# Fitting a nanobody to a lipoprotein

A glutamate on a strand of the target, a lipoprotein, stands out at this site: in the starting nanobody it meets an arginine, a threonine, a leucine and another glutamate. All structures and outcomes here are computed rather than measured, so real binding may differ.

Target sequence: MRVWLGASLMGLLAGCSLPTALAPGKPNVSEITSKTPKDYAQCVLPAWQRETSRTTQTDISNGYRITAPGSLASDEIVEVVKSKNGSLVSLYQGTPWAKSGSLKKVVQDCL

Starting nanobody: DVQLQASGGGSVQAGGSLRLSCVASQNIDSFKTMGWYRQVPGSQRERVALIAGSVTDYAGSVEGRFTISRDNAKNSIYLQMNNLKPEDSAVYYCRALRGQEYWGQGTQVTVSS

Computed backbone of the complex, before any changes:
Amino acid sequence: MRVWLGASLMGLLAGCSLPTALAPGKPNVSEITSKTPKDYAQCVLPAWQRETSRTTQTDISNGYRITAPGSLASDEIVEVVKSKNGSLVSLYQGTPWAKSGSLKKVVQDCL
Amino acid sequence: DVQLQASGGGSVQAGGSLRLSCVASQNIDSFKTMGWYRQVPGSQRERVALIAGSVTDYAGSVEGRFTISRDNAKNSIYLQMNNLKPEDSAVYYCRALRGQEYWGQGTQVTVSS
């Protein structure tokens, strides 16, 4: 029963970025948009910062990660990456009891 | 209020084709995304195909076999399903996103071996 051990997760460092908390499990939102990753992130970042002022944006392979730090819950993370002639958007809200509906609404409204 | 009417389901033998249609009660240009989902009893709905403007995305299990398209003049999206397999049997739902999600009633697809 050797199941969850033995995997090295340290190789999942997002390109040249500092280590971040991994988001285990499936995204709460998985969508596409015709916006570029830059245009999409420019819509989300200020709106998330108005709700959670310590929200940050970091570069990742072919896109951006926007992180709203949690106080008692996991961070909420949206990633937008280039795909074909559009972008893929994934929202991770890892703490089910603390999921922000307003952060999710921003992610959907910016599509 | 947005209404979505899905149609085109039916029974077909493996290897066959079906074309699903979804007609919206409003201009489909107003939606952020539209798409098709499917559900087998006892399971969660799974994404099959999405369309946003000219951008499309497919679940890996249907890539190369299914094609989503849109016709703005008819306020419709379509799902062309080729080389159908028994595991494609499900209820197929049309979905549109604009501020909130809107769902059609669903249309049954049954693929026999």
């Amino acid at each position: 029963m050797r199941v969850w051990l033995g995997a090295s997760l340290m190789g999942l460092l997002a390109g040249c970025s500092l280590p971040t908390a991994l988001a285990p499990g499936k995204p709460n939102v998985s969508e596409i948009t015709s916006k570029t990753p830059k245009d999409y992130a420019q819509c989300v970042l200020p709106a998330w910062q108005r709700e959670t002022s310590r929200t940050t944006q970091t570069d990742i392979s072919n896109g951006y990660r926007i992180t709203a730090p949690g106080s008692l819950a996991s961070d909420e993370i949206v990633e937008v990456v280039k795909s074909k002639n559009g972008s893929l958007v994934s929202l991770y809200q890892g703490t089910p009891w603390a999921k922000s509906g307003s952060l999710k609404k921003v992610v959907q409204d910016c599509l | 209020d947005v209404q979505l009417q899905a149609s085109g389901g039916g029974s077909v033998q493996a290897g066959g084709s079906l074309r699903l249609s979804c007609v919206a009660s409003q201009n489909i240009d107003s939606f952020k995304t539209m798409g098709w989902y499917r559900q087998v009893p006892g399971s969660q709905r799974e994404r099959v195909a999405l369309i946003a403007g000219s951008v499309t995305d497919y679940a890996g299990s249907v890539e190369g076999r299914f094609t989503i398209s849109r016709d703005n003049a008819k306020n419709s999206i379509y799902l062309q399903m080729n080389n159908l397999k028994p595991e494609d049997s499900a209820v197929y739902y049309c979905r549109a996103l604009r501020g909130q999600e809107y769902w059609g009633q669903g249309t049954q697809v049954t693929v026999s071996s």

Numbering runs sequentially along each chain and follows no antibody scheme. Every replacement is in the binder, and each mutant is compared with the template, meaning the best design so far.

## The binding loops CDR2 and CDR3

What happens with leucine in place of Val55, which touches the target's Ile32, Ser34, Asn85 and Gly86, and glutamate in place of Ser54, which has no steady contact?

The mutant is predicted to bind better and becomes the template. Leu55 trades Gly86 for the target's Thr33, while Glu54 finds no lasting partner. Elsewhere, binder Tyr37 gains a hydrogen bond to the backbone of target Ser30, and binder Glu46 a salt bridge to target Lys26. Leucine's longer reach may help, though the two replacements are not tested separately.

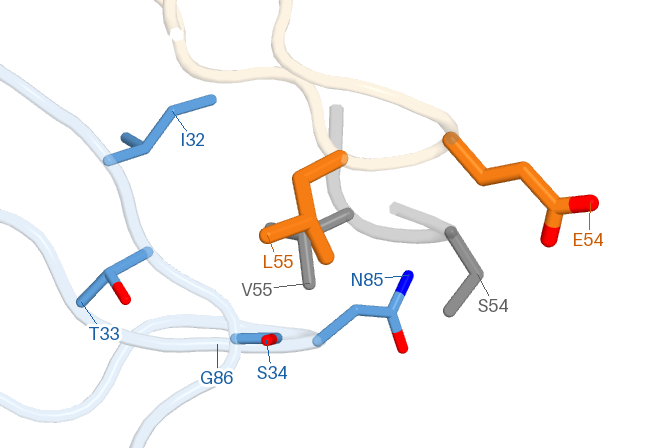
Leucine in place of Val55 and glutamate in place of Ser54, with old side chains gray, new ones orange, and target residues including Ile32, Ser34 and Asn85 blue. In every panel, a dashed line is a polar contact in that particular model; only those that persist from model to model count as bonds in the text.

How does isoleucine in place of that new Leu55 fare, together with phenylalanine in place of Leu97, a CDR3 residue resting on the target's Gln108?

The pair is strongly disfavored by the calculation, and no reliable bound arrangement emerges. Isoleucine branches closer to the backbone and phenylalanine is bulkier, so either could spoil the fit.

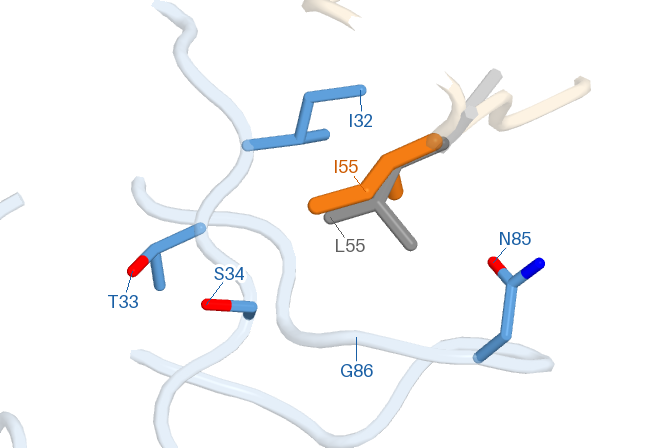
Isoleucine in place of Leu55, with target Ile32, Thr33, Ser34 and Asn85.

What about glycine in place of Leu55, which lies against the target's Ile32, Thr33, Ser34 and Asn85?

Predicted binding is far worse, and the nanobody cannot be placed with confidence. Glycine removes the side chain and frees the backbone, probably costing both packing and loop shape.

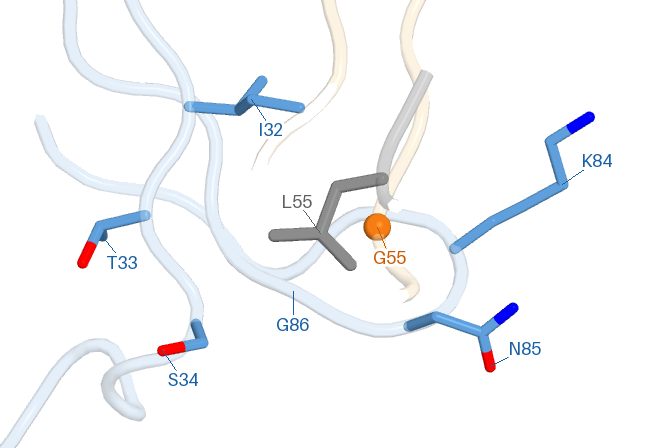
Glycine in place of Leu55, with target Ile32 to Ser34 and Lys84 to Gly86.

What does phenylalanine in place of Leu97, next to the target's Gln108, do alone?

It underperforms in silico, though less severely than when paired with Ile55. The ring still touches Gln108, so the contacts offer no clear explanation. A flat ring may suit this spot less well than leucine does.

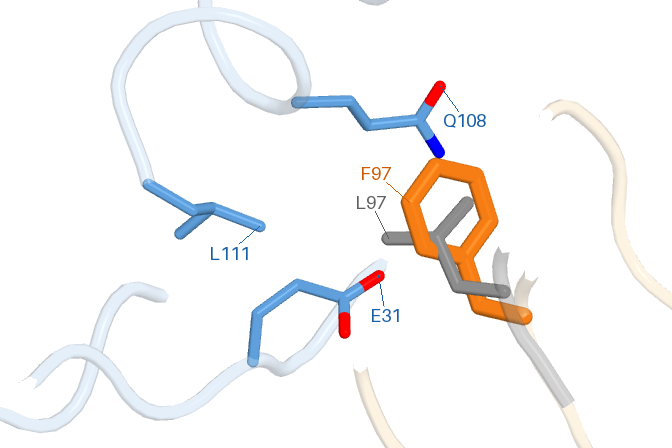
Phenylalanine in place of Leu97, with target Glu31, Gln108 and Leu111.

## Around the target's Ile32

How does the design respond to glutamate in place of Asp57, a CDR2 residue touching the target's Ile32?

The calculation rates it about the same, and the template stays. The longer side chain keeps Ile32, reaches target Leu88 and hydrogen-bonds to target Ser83. The cost of holding a flexible, charged group beside nonpolar residues may cancel those gains.

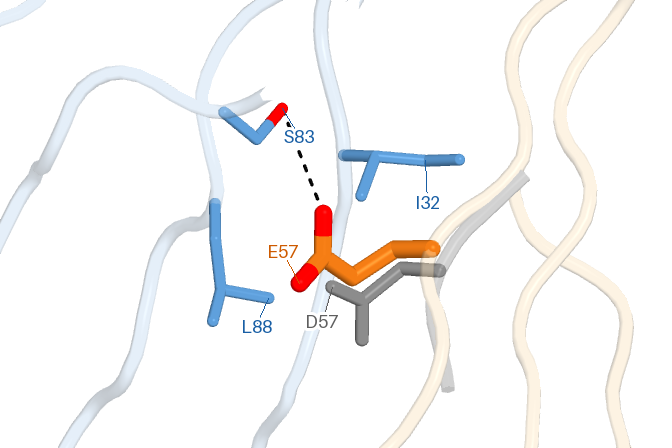
Glutamate in place of Asp57, with target Ile32, Ser83 and Leu88.

What follows from asparagine in place of both Leu55, which covers the target's Ile32 to Ser34 and Asn85, and Leu97, which meets its Gln108?

This mutant underperforms by a wide margin in silico and yields no trustworthy complex. Asparagine resembles leucine in shape but is polar, which suggests lost nonpolar packing at one or both positions.

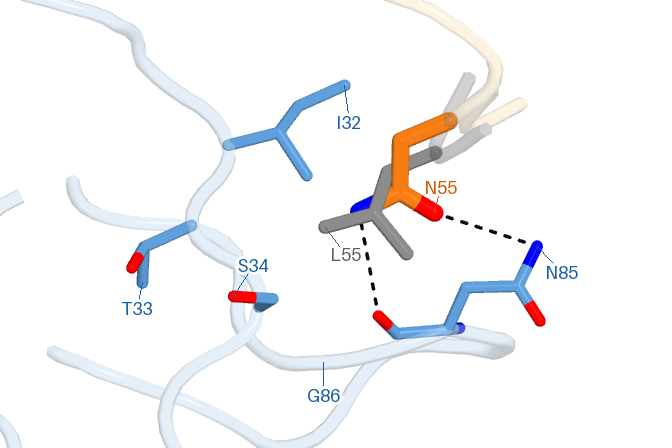
Asparagine in place of Leu55, with target Ile32, Thr33, Ser34 and Asn85.

And asparagine in place of Asp57, against the target's Ile32?

The calculation favors it, and it is carried forward. Asn57 keeps Ile32 and hydrogen-bonds to target Ser83. Binder Arg47 now touches target Leu88, binder Arg95 touches target Val29, and binder Glu101 no longer sits near the like charge of target Glu31. Since glutamate also reaches Ser83 without benefit, removing the negative charge at position 57 is the likelier explanation.

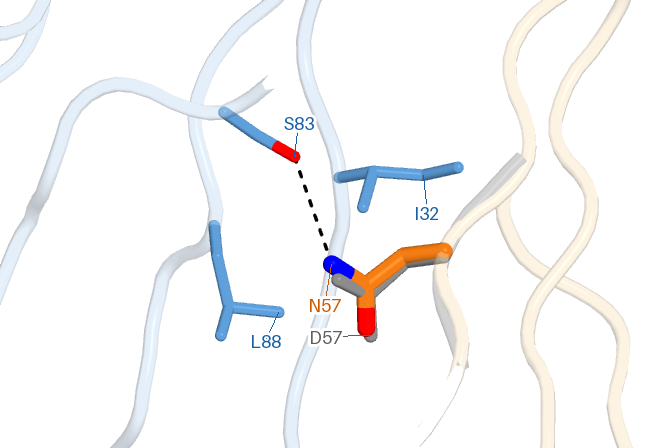
Asparagine in place of Asp57, with target Ile32, Ser83 and Leu88.

## Charged side chains in CDR3 and CDR1

What comes of lysine in place of Arg95, which touches the target's Val29 and forms a salt bridge with its Glu31?

This mutant outperforms the template in silico and takes over that role. Lys95 keeps the salt bridge and exchanges the Val29 contact for a hydrogen bond to the backbone of target Ser30. Binder Lys32 and Gln44 also gain bonds to the target backbone, at Asp109 and Lys26 respectively. Lysine's compact tip may let the nanobody settle more snugly along the strand.

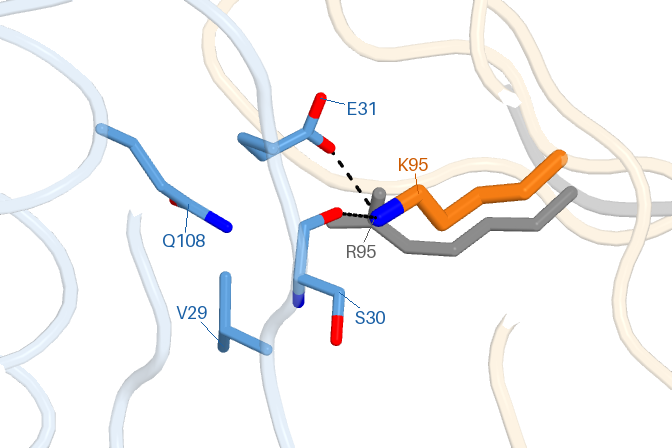
Lysine in place of Arg95, with target Val29, Ser30 and Glu31.

Binder Lys32 bonds to the backbone of target Asp109 and touches Leu111, while binder Glu101 pairs with target Lys104 and bonds to Gln108. What if there is arginine in place of Lys32 and proline in place of Glu101?

The mutant is predicted to bind far worse. Arg32 keeps Leu111 but turns to the target's Glu31 and Ile32 backbone, and Pro101 has no stable contact. The framework hydrogen bonds from binder Tyr37 and Gln44 disappear too. The binder seems to shift, and either replacement could be responsible.

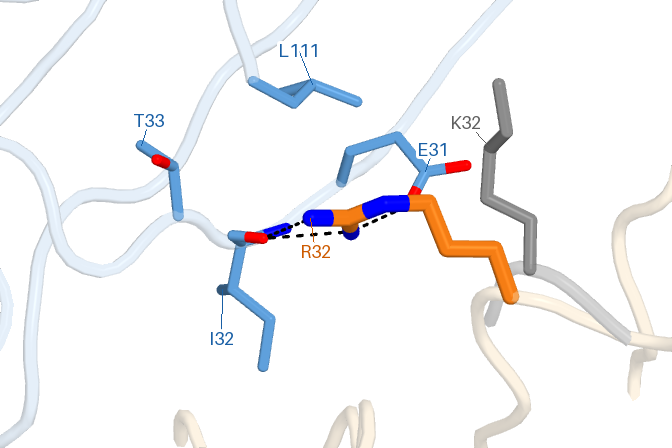
Arginine in place of Lys32, with the old binder laid onto the new pose and target Glu31, Ile32 and Leu111 drawn.

## Where CDR1 and CDR2 meet the target

How does tyrosine in place of Leu55 fare, with the leucine now lying against the target's Thr33, Ser34 and Asn85?

It is disfavored by the calculation. Tyrosine gives up Thr33 for target Gly86, binder Ala52 leaves target Ile32, and binder Lys95 loses its bond to target Ser30. The large ring may nudge CDR2 away from the strand.

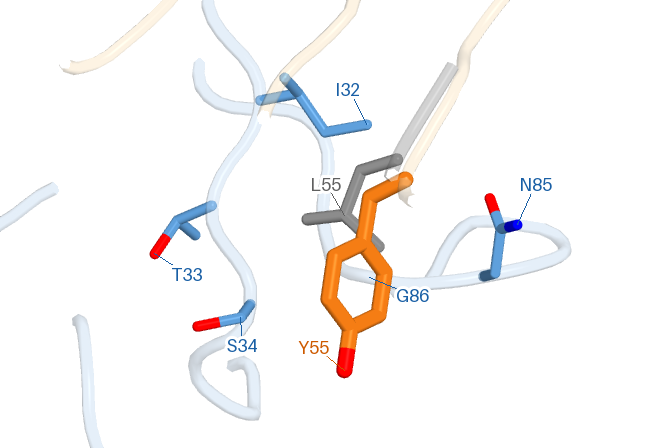
Tyrosine in place of Leu55, with target Thr33, Ser34, Asn85 and Gly86.

What about tyrosine in place of Lys32, the CDR1 residue that meets the target's Asp109 backbone and Leu111?

Computed binding is much worse, with no dependable placement of the nanobody. Lysine's flexible, positive side chain probably suits the backbone oxygens at this end of the target chain in a way a rigid, neutral ring cannot.

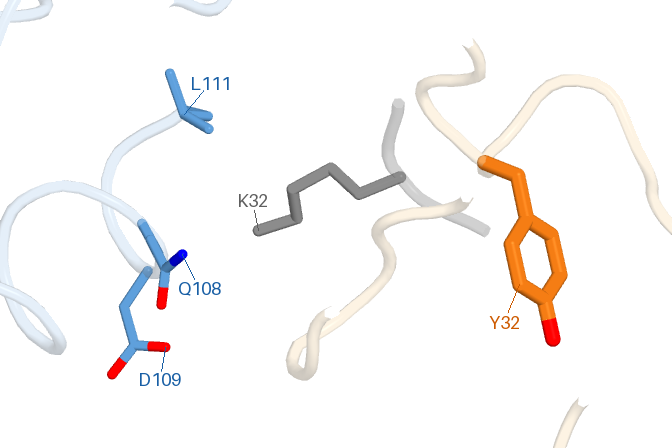
Tyrosine in place of Lys32, with target Gln108, Asp109 and Leu111.

What is the effect of isoleucine in place of Ala52, which sits on the target's Ile32?

The calculation strongly disfavors it. Ile52 still touches Ile32 and binder Arg47 gains a bond to target Ser30, but binder Gln44 and Lys95 lose their bonds to the target backbone. Extra bulk at an already close contact probably wedges the partners apart.

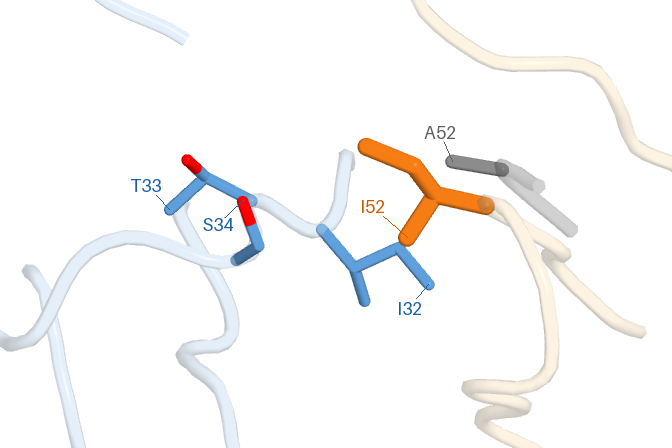
Isoleucine in place of Ala52, with target Ile32, Thr33 and Ser34.

Binder Leu50 rests on the target's Glu31 and Ile32, and binder Leu97 now on its Glu31 and Gln108. What happens with tyrosine in place of Leu50 and tryptophan in place of Leu97?

Together they greatly underperform in silico, leaving the bound arrangement uncertain. The aromatic rings may overcrowd the space around Glu31, although their separate effects are unknown.

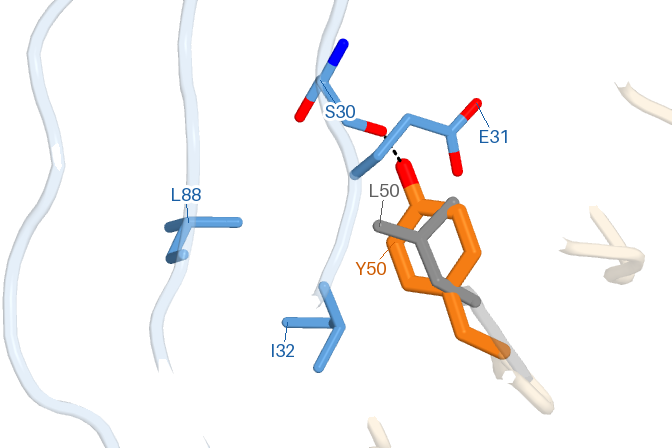
Tyrosine in place of Leu50, with target Ser30, Glu31, Ile32 and Leu88.

How about arginine in place of Leu55, over the target's Thr33, Ser34 and Asn85?

It is predicted to bind worse. Arginine keeps Ser34 and Asn85 but not Thr33, and binder Lys32 and Lys95 lose their bonds to the target backbone. Its long stem may reproduce only part of leucine's packing.

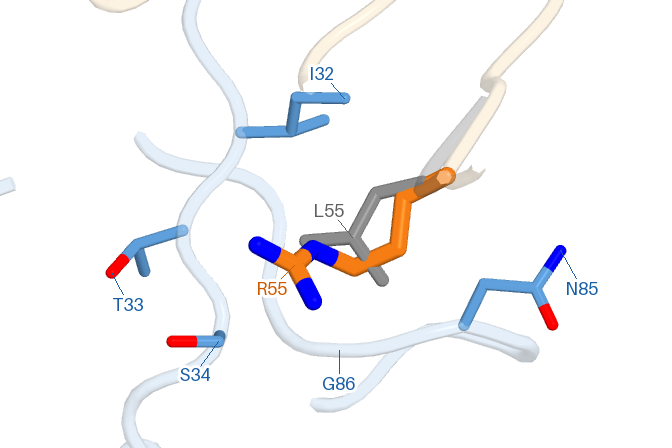
Arginine in place of Leu55, with target Thr33, Ser34 and Asn85.

## Beside the target's Glu31 and Ile32

What does asparagine in place of Leu97, between the target's Glu31 and Gln108, do by itself?

It is heavily disfavored by the calculation. Asn97 hydrogen-bonds to Glu31 but leaves Gln108, binder Glu101 loses its own bond to Gln108, and binder Lys32 lets go of target Asp109 and Leu111. Leucine's nonpolar bulk may help seat this side of the binder against the target's helix.

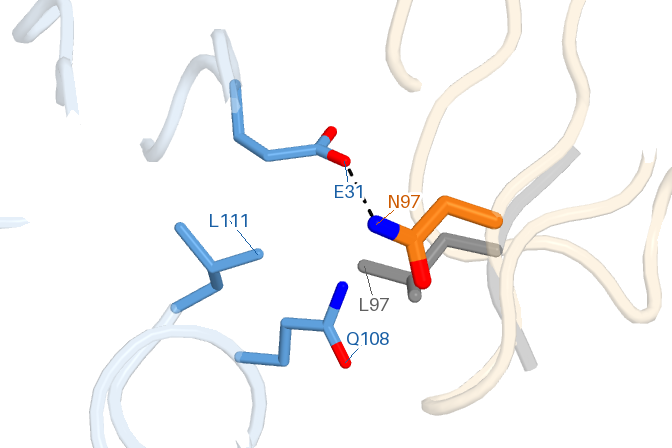
Asparagine in place of Leu97, with target Glu31, Gln108 and Leu111.

What results from isoleucine in place of Thr56, a CDR2 residue that grazes the target's Ile32?

Predicted binding is essentially unchanged, so the template is kept. Ile56 only brushes target Ile32 and Asn85, probably burying too little surface to matter. Binder Lys32 and Lys95 lose their bonds to the target backbone here as well, a caution against explaining any outcome by those bonds alone.

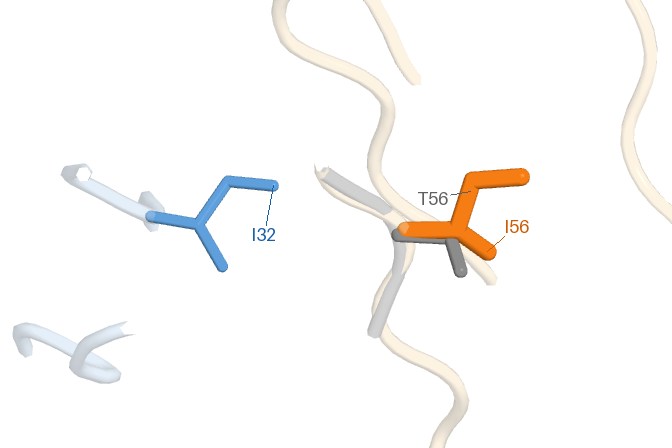
Isoleucine in place of Thr56, with target Ile32.

And serine in place of Leu97, against the target's Glu31 and Gln108?

In silico, the mutant underperforms severely. Ser97 hydrogen-bonds to Glu31 but no longer reaches Gln108, which gains a bond to the backbone of binder Gly99. Binder Lys32 loses its bond to target Asp109. As with asparagine, new polar contacts seem a poor exchange for leucine's packing.

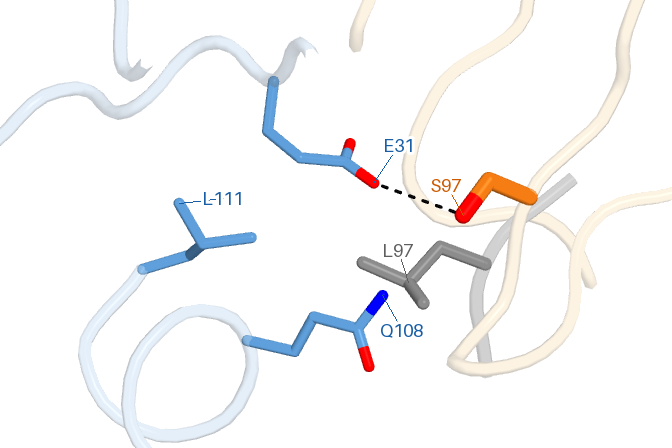
Serine in place of Leu97, with target Glu31, Gln108 and Leu111.

## The whole interface

The best design has glutamate in place of Ser54, leucine in place of Val55, asparagine in place of Asp57 and lysine in place of Arg95. It is predicted to bind far better than the starting nanobody, and its interface is modelled with confidence.

Its sequence: DVQLQASGGGSVQAGGSLRLSCVASQNIDSFKTMGWYRQVPGSQRERVALIAGELTNYAGSVEGRFTISRDNAKNSIYLQMNNLKPEDSAVYYCKALRGQEYWGQGTQVTVSS

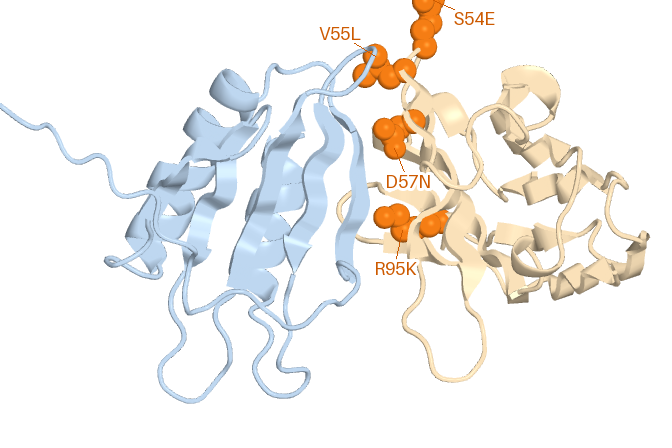
The final complex, with the target pale blue, the binder pale orange and the side chains that differ from the start as orange spheres.

What does this target want from a binder?

The predictions favor a binder that surrounds the target's Glu31 and covers the neighboring Ile32. Binder Lys95 supplies the positive charge for Glu31, faring better than arginine, and binder Thr33 adds a hydrogen bond. Ile32 is covered by binder Leu50, a small Ala52 and a neutral Asn57, which is preferred to either acidic residue.

On the flanks, leucine is the best residue tried at binder position 55, facing target Ser34 and Asn85, and at 97, facing target Gln108. The favored design also retains Lys32 by the end of the target chain, Glu101 by its helix, and framework bonds from Tyr37 and Gln44 to its backbone, though of these only Lys32 is tested alone.

The calculations argue against bulk at binder position 52, tyrosine at 32, glycine or large side chains at 55, and aromatic or small polar ones at 97. On this surface, an added hydrogen bond is not expected to make up for the loss of a well-fitted leucine.